Reading a nanobody interface on an archaeal SCP2 domain

The surface covered by the binder was a largely hydrophobic patch, edged with lysines, on an SCP2 sterol-binding domain-containing protein from Archaeoglobus. The binder was a nanobody of 121 residues. All structures and outcomes here were computed, not measured, so a higher rank meant only better predicted binding.

Target sequence: MQVEYSRDELGFATILGKILEEKLRDGKKEEIARRINGSVTVECRDLKMSATITFKGDRVVVENGSGGKYLISADLQTLNGLTFGKIGLLGTVKLVIKGRLKIKGMTFAMKFRKLLG

Starting nanobody sequence: QVQLQESGGGLVQAGGSLRLSCAASGRTFSIFAMGWFRQAPGKEREFVAAILRSSGSTNYADSVKGRFTISRDNAKNTVYLQMNSLKPEDTAVYYCAALLNSDDPENSVYWGQGTQVTVSS

The two are predicted to dock like this:
């Protein structure tokens, strides 16, 4: 699956794009990504950066900025924990309840979590 | 919107047991998960246990594993915390929380008023 993002500079879209490109080398994760619909803004609150991931079925596009249909917002420590797959579904619930993780679109977020973990 | 009402707190001697209840009302069909948090004087609120509505999967803080059991009654929109082998360190206000499947992140988490649990030596 192709992941389209800028490769020319250190931006949040470049960071997320590289992570997704690595994760989607796994055929099971590629299949999950093909079934996801919509767009999600990933916001890193302590770095004051965001990028929007758009799932287009056969490819994924990552662009700097906001405006996605869905939102995942957290500090960098929390985003790193989610990316390394050490935070399961109930761990995610704990983080949301504690206010460390803010989610718009919980059903989408549950599918998206499986890509990262 | 969801309202949460805790009950079952009180004073108990170390080694004893208590059962907390949290009844949810309102838009309970939107509830994705429910759980218990606690706050001792001078400490931050900490996670105790959580349960998913659909699967019934549970998670516990390490400090309560083997002593506390979270369970649910979906027909009554109620979760329970069975607390066994209580220690003075378990003394806290226990809060019920609900996480809703909501498109509005400012209205995704609801808290109860809390119920005091006091464990005497």
């Amino acid at each position: 699956m192709q992941v389209e993002y800028s490769r020319d500079e250190l931006g949040f879209a470049t960071i997320l794009g590289k992570i997704l490109e690595e994760k989607l080398r796994d055929g099971k994760k590629e299949e999950i990504a093909r079934r996801i619909n919509g767009s999600v803004t990933v916001e890193c609150r302590d770095l004051k950066m965001s990028a929007t991931i758009t799932f287009k079925g056969d490819r994924v596009v990552v662009e700097n900025g906001s405006g996605g249909k869905y939102l995942i917002s957290a500090d960098l420590q929390t985003l790193n924990g989610l990316t390394f797959g050490k935070i399961g579904l109930l761990g995610t619930v704990k983080l949301v309840i504690k206010g460390r993780l803010k989610i718009k679109g919980m059903t989408f977020a549950m599918k998206f979590r499986k890509l990262l973990g | 919107q969801v309202q949460l009402q805790e009950s079952g707190g009180g004073l108990v001697q170390a080694g004893g047991s208590l059962r907390l209840s949290c009844a949810a009302s309102g838009r309970t069909f939107s509830i994705f998960a429910m759980g218990w948090f606690r706050q001792a004087p001078g400490k931050e609120r900490e996670f105790v246990a959580a349960i998913l509505r659909s699967s019934g999967s549970t998670n516990y803080a390490d400090s309560v594993k083997g002593r506390f059991t979270i369970s649910r009654d979906n027909a009554k929109n109620t979760v329970y915390l069975q607390m066994n082998s209580l220690k003075p360190e378990d003394t806290a206000v226990y809060y019920c929380a609900a996480l809703l499947n909501s498109d509005d992140p400012e209205n995704s988490v609801y808290w109860g008023q809390g119920t005091q649990v006091t464990v005497s030596s």

Residues are numbered sequentially along each chain, not by an antibody scheme, and replacements always refer to the binder.

At the start, the target's helical residues Leu89, Leu90, Val93, Val96 and Ile97 met nonpolar side chains from the binder's three complementarity-determining loops (CDR1, CDR2 and CDR3) and its framework. CDR3 also reached the target's strand at Lys102 to Lys104 and the helix carrying Met106 and Thr107. Each candidate was made from, and compared with, the best design so far.

1. Thr58Phe + Leu99Val ranked higher than the starting design and became the best design so far. In CDR3, Leu99 had packed against the target's Val93, Val96, Ile97 and Met106, whereas the shorter Val99 kept only Val96 and Ile97. In CDR2, position 58 just grazed the target's Leu90 as either residue. A compact side chain may have fitted better at 99, but the contacts did not explain the gain or show which replacement supplied it.

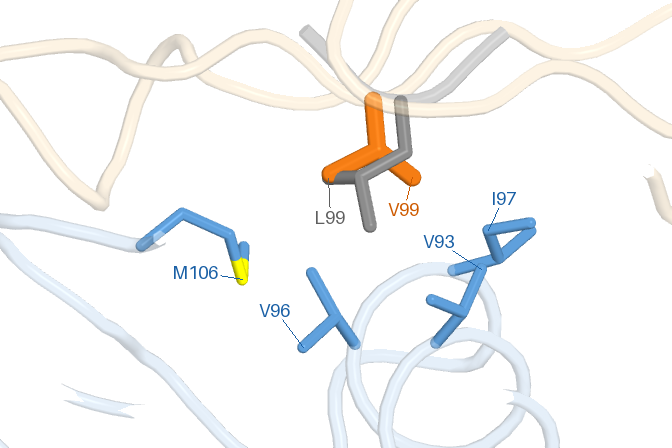
Leu99Val beside target Val93, Val96, Ile97 and Met106, with the old side chain gray, the new one orange and the target's residues blue. Here and below, any dashes link polar atoms that lie close in one sampled model; the text goes by what most predictions agree on, which may be fewer bonds.

2. Ser102Thr + Asp103Glu + Glu106Arg, all in CDR3, ranked lower and was dropped. Thr102 gained a backbone hydrogen bond with the target's Met106, and Glu103, where aspartate had only brushed target Lys104, hydrogen-bonded to target Tyr70 and packed on Thr107. However, Glu106 had formed a salt bridge with the target's Lys102, and Arg106 found no steady partner. Reversing a charge beside lysines may have outweighed the new bonds.

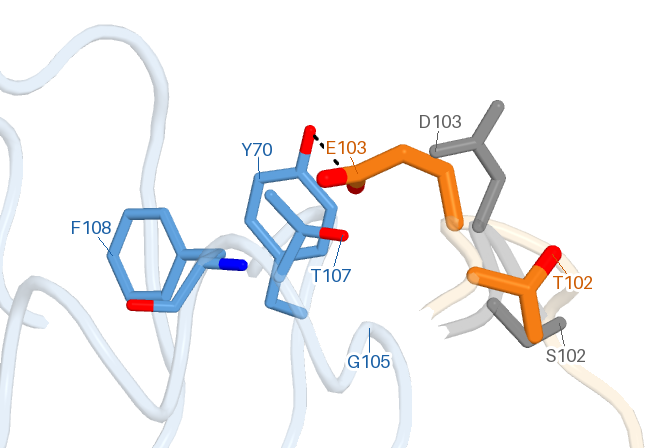
Ser102Thr and Asp103Glu near target Tyr70, Gly105, Thr107 and Phe108, with the old binder laid onto the new pose.

3. Leu52Ile + Val109Pro also ranked lower and was set aside. Ile52 in CDR2 kept leucine's packing on target Leu89 and Leu90. In CDR3, Val109 had touched target Val96 and Ile97, but proline held only Ile97, and the binder's Asn101 lost a hydrogen bond to the backbone of target Met106. Proline restricts the backbone and lacks an amide hydrogen, so it may have disturbed the loop.

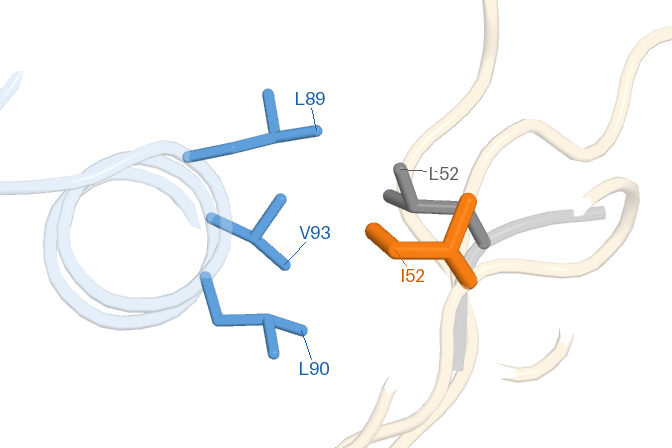
Leu52Ile beside target Leu89, Leu90 and Val93.

4. Phe32Leu + Val109Leu ranked far higher and was carried forward. In CDR1, Phe32 had spanned target Leu89, Val93, Met106 and Met110, while Leu32 touched only Leu89. Leu109 in CDR3 retained target Val96 and Ile97.

The pose shifted. In the framework, Arg45 gained a hydrogen bond to the backbone of target Ile97 and packing on Lys98, and Phe47 reached Ile97. The binder's Phe37 lost target Lys98, and Asn101 lost its contacts with target Met106. The benefit plausibly came from this reseating, though neither replacement was tested alone.

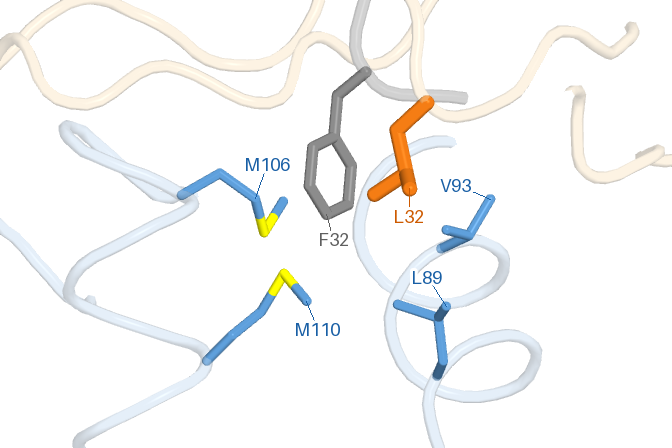
Phe32Leu with target Leu89, Val93, Met106 and Met110.

5. With Asn101Tyr + Ser108Thr in CDR3, the candidate ranked far lower and was discarded. Asn101 had hydrogen-bonded to target Thr107, including its backbone. Ser108 had hydrogen-bonded to the backbone of target Ile103 while packing on Ile103 and Met106. The new complex could not be modelled confidently, so its contacts were unknown. A rigid ring at 101 or an extra methyl group at 108 may have crowded these close polar contacts.

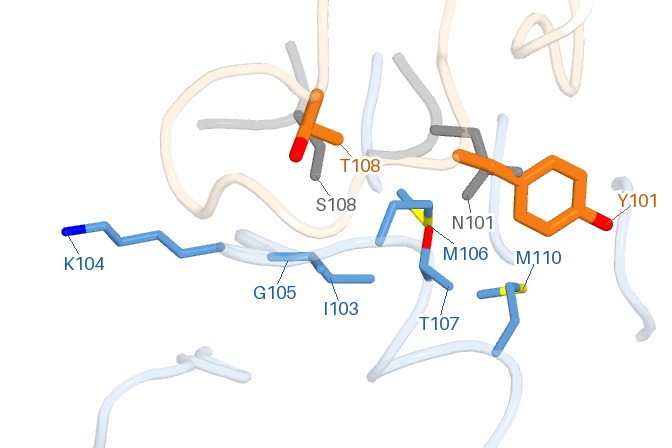
Ser108Thr and Asn101Tyr along target Ile103 to Thr107 and Met110.

6. Leu52Tyr + Ser102Gly ranked far lower and was not kept. Leu52 in CDR2 had rested on target Leu89 and Leu90, and Ser102 in CDR3 had used its backbone to hydrogen-bond with target Thr107. No reliable arrangement emerged for the variant. Tyrosine may have been too bulky for the leucine patch, while glycine, though able to make the same backbone bonds, may have loosened the loop.

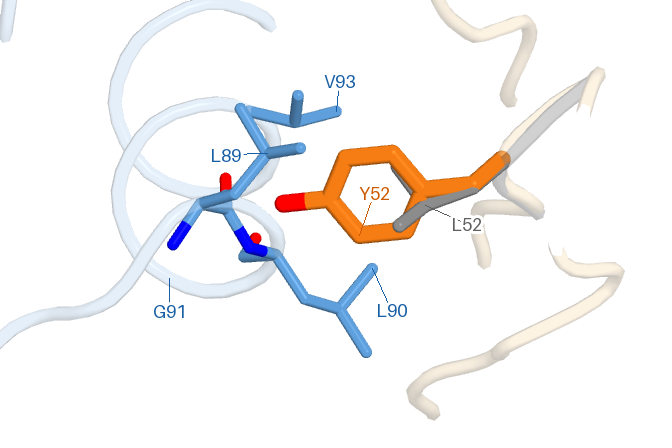
Leu52Tyr near target Leu89, Leu90, Gly91 and Val93, with the variant laid onto the earlier pose.

7. Gly35Lys + Ser57Leu ranked far below the best design so far, which stayed in place. Gly35 in CDR1 had lain at the edge of contact with target Ile97, and Ser57 in CDR2 had skimmed target Leu90. The variant's placement was uncertain. Leucine seemed chemically suited to its neighbor, but a long, charged lysine in a space left by glycine could have obstructed the hydrophobic contact.

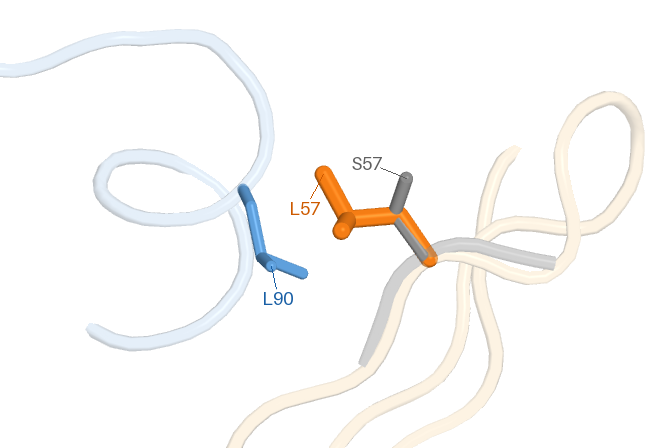
Ser57Leu beside target Leu90, with the variant laid onto the earlier pose.

8. Asn101Gly + Asn107Asp, both in CDR3, ranked far lower and was abandoned. Glycine removed the side chain that had bonded to target Thr107, and aspartate added a charge where the binder's Asn107 had packed on target Lys104. Opposite charges might have been expected to attract, yet no dependable complex was predicted. Lost support or added flexibility at 101 was one possible cause.

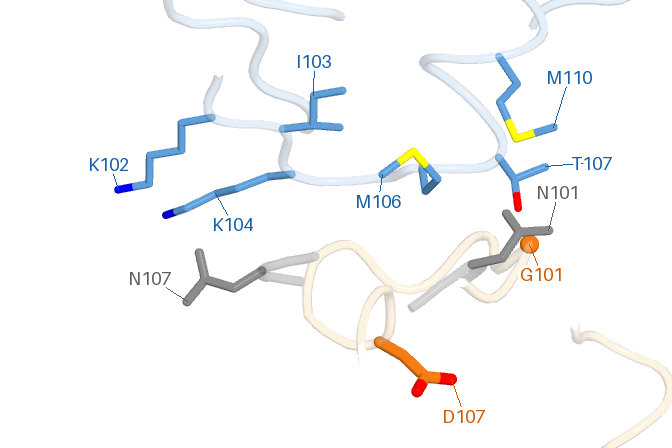
Asn101Gly and Asn107Asp with target Lys102 to Lys104, Met106, Thr107 and Met110.

9. For Pro105Ile + Leu109Met, the rank was again far lower, and neither CDR3 replacement was retained. Pro105 had packed on target Lys69 and Tyr70, and Leu109 on Val96 and Ile97. Both new residues were hydrophobic, but the binder no longer settled convincingly on the target. Each was more flexible than its predecessor, which suggested that shape mattered beyond nonpolar character.

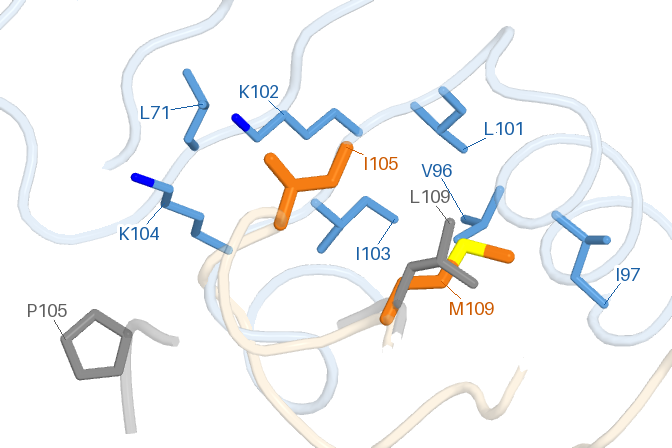
Pro105Ile and Leu109Met near target Leu71, Val96, Ile97 and Leu101 to Lys104, with the variant laid onto the earlier pose.

10. Phe58Trp + Leu109Ile ranked far lower and went no further. Phe58 in CDR2 had hardly met target Leu90, whereas Leu109 in CDR3 had sat against Val96 and Ile97. The variant's binding mode was unresolved. Isoleucine branches nearer the backbone than leucine, as the earlier valine did, and may have fitted less well. The larger tryptophan could equally have been responsible.

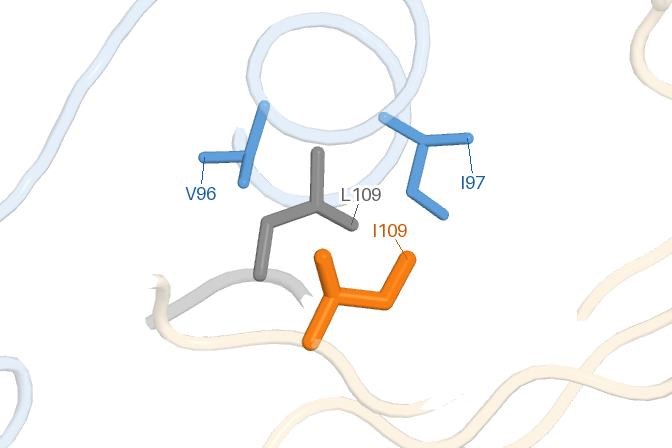
Leu109Ile against target Val96 and Ile97.

11. Leu52Tyr + Ser108Ala ranked far lower and was rejected, with no trustworthy pose to inspect. Tyrosine again displaced the CDR2 leucine that had packed on target Leu89 and Leu90. In CDR3, alanine removed the hydroxyl with which Ser108 had bonded to the backbone of target Ile103. Together with candidate 5, this hinted that 108 needed to be both small and polar, although a second replacement clouded each comparison.

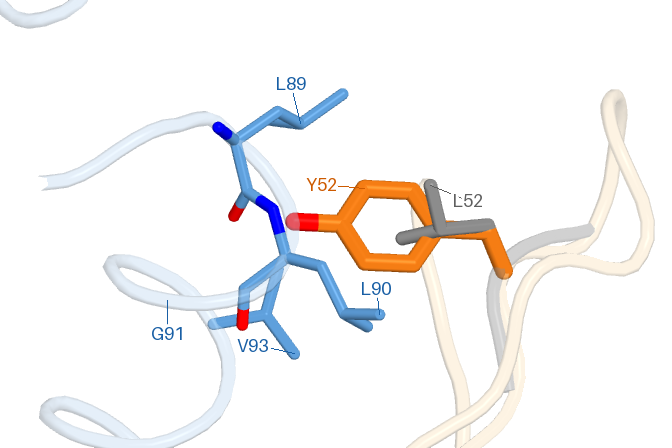
Leu52Tyr by target Leu89, Leu90, Gly91 and Val93, with the variant laid onto the earlier pose.

12. Asn101Arg + Ser102Thr + Asp104Arg, all in CDR3, ranked higher and became the best design so far. Arg101 exchanged asparagine's hydrogen bonds to target Thr107 for packing on Thr107 and Met110. Thr102 preserved serine's backbone bonds to Thr107, and position 104 remained barely in touch with target Tyr70 and Gly105. Arginine's long, flexible stem may have lain along the helix as neither tyrosine nor glycine could, but the credit belonged to the group.

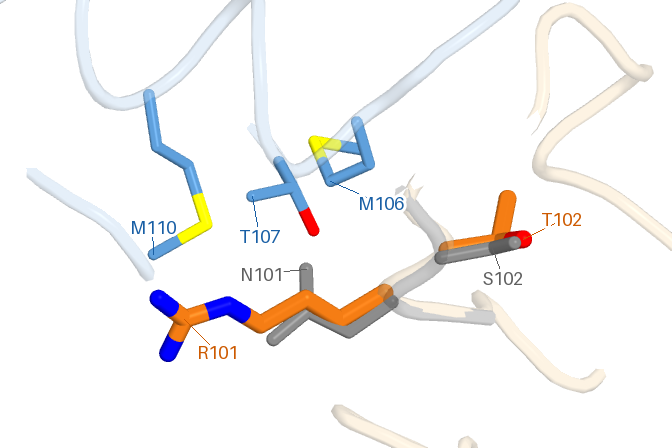
Ser102Thr and Asn101Arg beside target Met106, Thr107 and Met110.

13. Ala33Gly + Glu106Arg ranked far lower than that new design and was dropped. Ala33 in CDR1 had packed on target Val93 with the methyl group that glycine lacks. Glu106 in CDR3 had by now been bonding backbone to backbone with target Gly105. The variant could not be placed with confidence. Arginine could in principle keep that bond, so its charge or the missing methyl seemed the likelier difficulty.

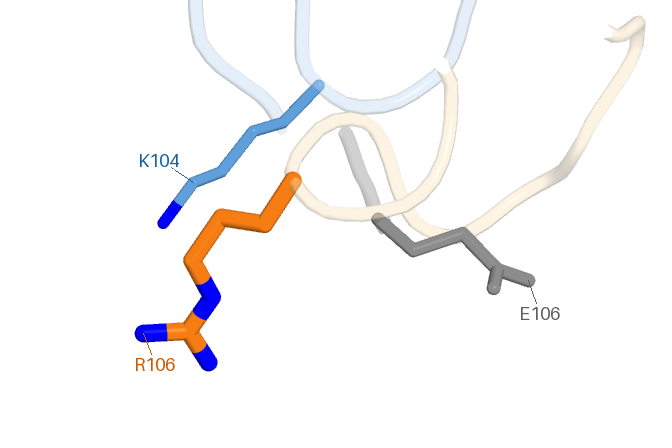
Glu106Arg near target Lys104, with the variant laid onto the earlier pose.

14. Phe58Thr + Asp103Glu + Glu106Arg ranked far lower and was not adopted. Thr58 in CDR2 lost phenylalanine's faint contact with target Leu90. In CDR3, Asp103 had hydrogen-bonded to target Tyr70 through its own backbone, and had bonded to and packed on Thr107, but Glu103 merely brushed target Lys18. Arg106 left target Gly105 for Phe84. The binder's Asn59 also lost its hydrogen bond to target Lys94, and Arg101 lost Met110. These distant new partners suggested that CDR3 had been displaced from its site.

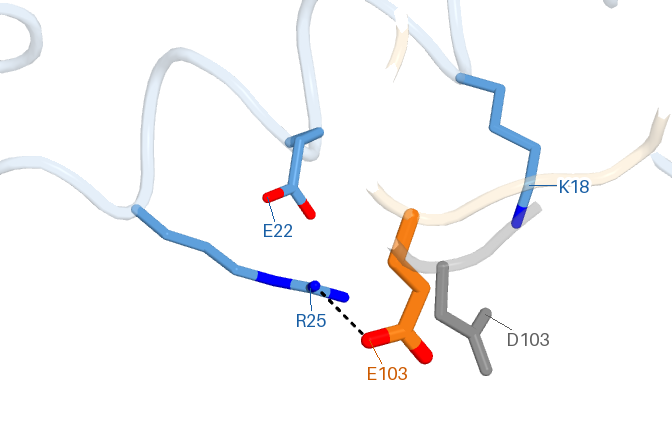
Asp103Glu near target Lys18, Glu22 and Arg25, with the old binder laid onto the new pose.

15. Phe58Thr + Asp103Glu ranked far lower too and was discarded, so the preceding fall had not required Arg106. No credible complex was obtained. Glutamate keeps aspartate's charge but is one methylene longer, and may have spoiled the CDR3 fit at target Tyr70 and Thr107. Alternatively, Phe58 in CDR2 may have mattered more than its slight contact with target Leu90 implied.

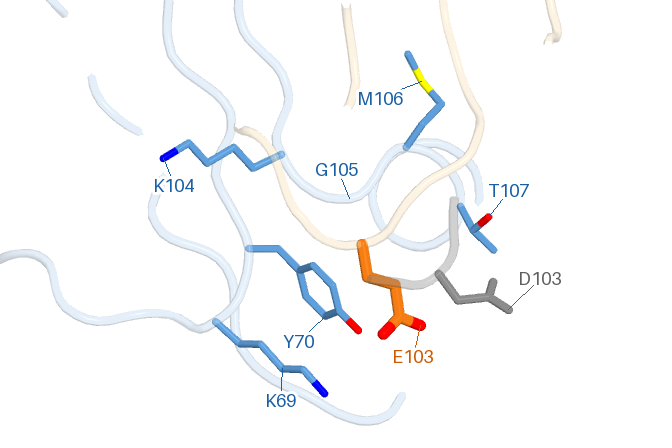
Asp103Glu near target Lys69, Tyr70 and Lys104 to Thr107, with the variant laid onto the earlier pose.

16. Leu32Tyr + Leu52His ranked far lower and was set aside. The two leucines, in CDR1 and CDR2, had shared target Leu89, and Leu52 had also covered Leu90. With polar rings in their place, the predicted pose was unreliable. The result fitted a preference for aliphatic side chains here, since leucine had also replaced a ring at 32 in candidate 4.

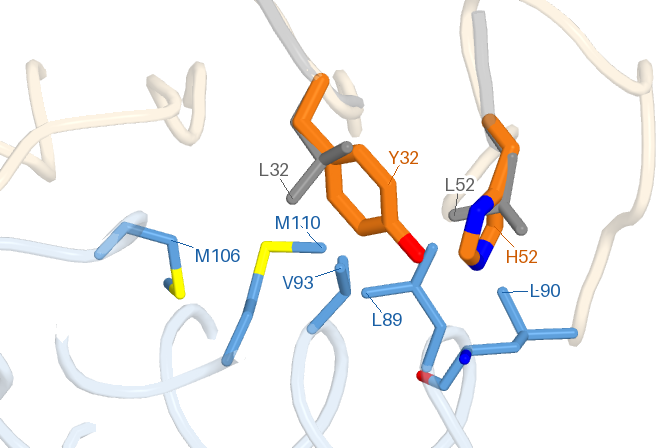
Leu52His and Leu32Tyr near target Leu89, Leu90, Val93, Met106 and Met110, with the variant laid onto the earlier pose.

17. Arg53Trp + Asp103Glu + Glu106Arg ranked far lower and was not kept. Arg53 in CDR2 had made no lasting target contact, while Asp103 and Glu106 had tied CDR3 to target Tyr70, Thr107 and Gly105. The variant's position remained in doubt. Every candidate containing Glu103 or Arg106 had ranked lower, which cast more suspicion on them than on tryptophan.

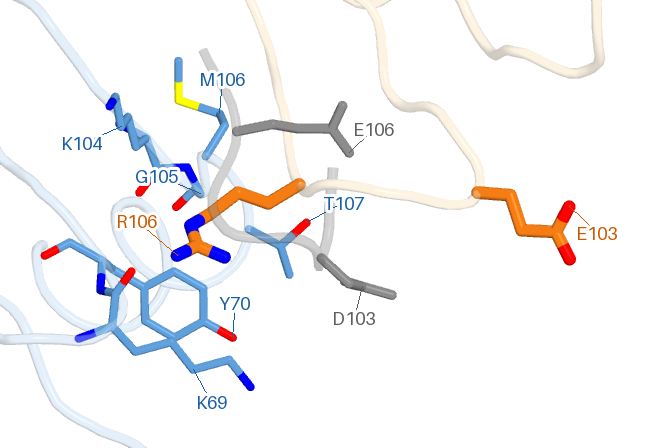
Asp103Glu and Glu106Arg near target Lys69, Tyr70 and Lys104 to Thr107, with the variant laid onto the earlier pose.

The best design overall was candidate 12, which ranked far higher than the start and had a confidently predicted interface. It carried Phe32Leu + Thr58Phe + Leu99Val + Asn101Arg + Ser102Thr + Asp104Arg + Val109Leu.

Final nanobody sequence: QVQLQESGGGLVQAGGSLRLSCAASGRTFSILAMGWFRQAPGKEREFVAAILRSSGSFNYADSVKGRFTISRDNAKNTVYLQMNSLKPEDTAVYYCAAVLRTDRPENSLYWGQGTQVTVSS

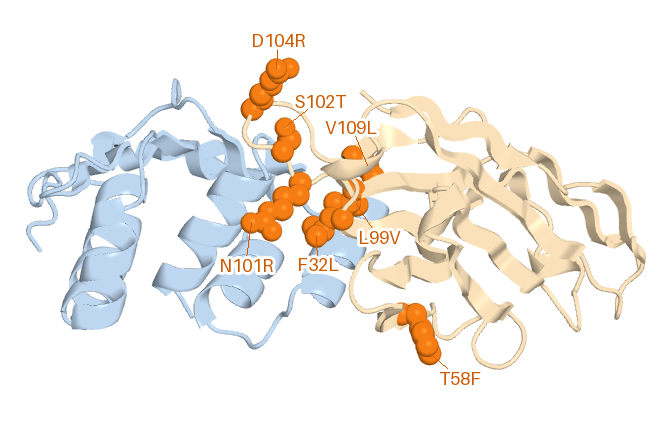
The whole final complex, with the target pale blue, the binder pale orange and the side chains that differ from the start as orange spheres.

The predictions favored modest aliphatic side chains over the target's hydrophobic helix: binder Leu32 and Leu52 at target Leu89 and Leu90, Ala33 at Val93, and Val99 and Leu109 at Val96 and Ile97. The binder's Phe37, Arg45, Phe47 and Ala97 completed the cover of target Ile97, and its Asn59 hydrogen-bonded to target Lys94.

Along the neighboring strand and helix, they favored a CDR3 that fitted the target's backbone closely. The small, polar binder Ser108 bonded to target Ile103, Glu106 to Gly105, and Thr102 and the short, acidic Asp103 to Thr107. The binder's rigid Pro105 rested on target Lys69 and Tyr70, and its long Arg101 reached target Met110.

Because replacements always came in groups, the warnings remained inferences. The predictions argued against rings at binder positions 32 and 52, lysine at 35, glycine at 33, 101 or 102, glutamate at 103 and arginine at 106. They also discouraged exchanging Pro105, Ser108 or Leu109, even for chemically similar residues.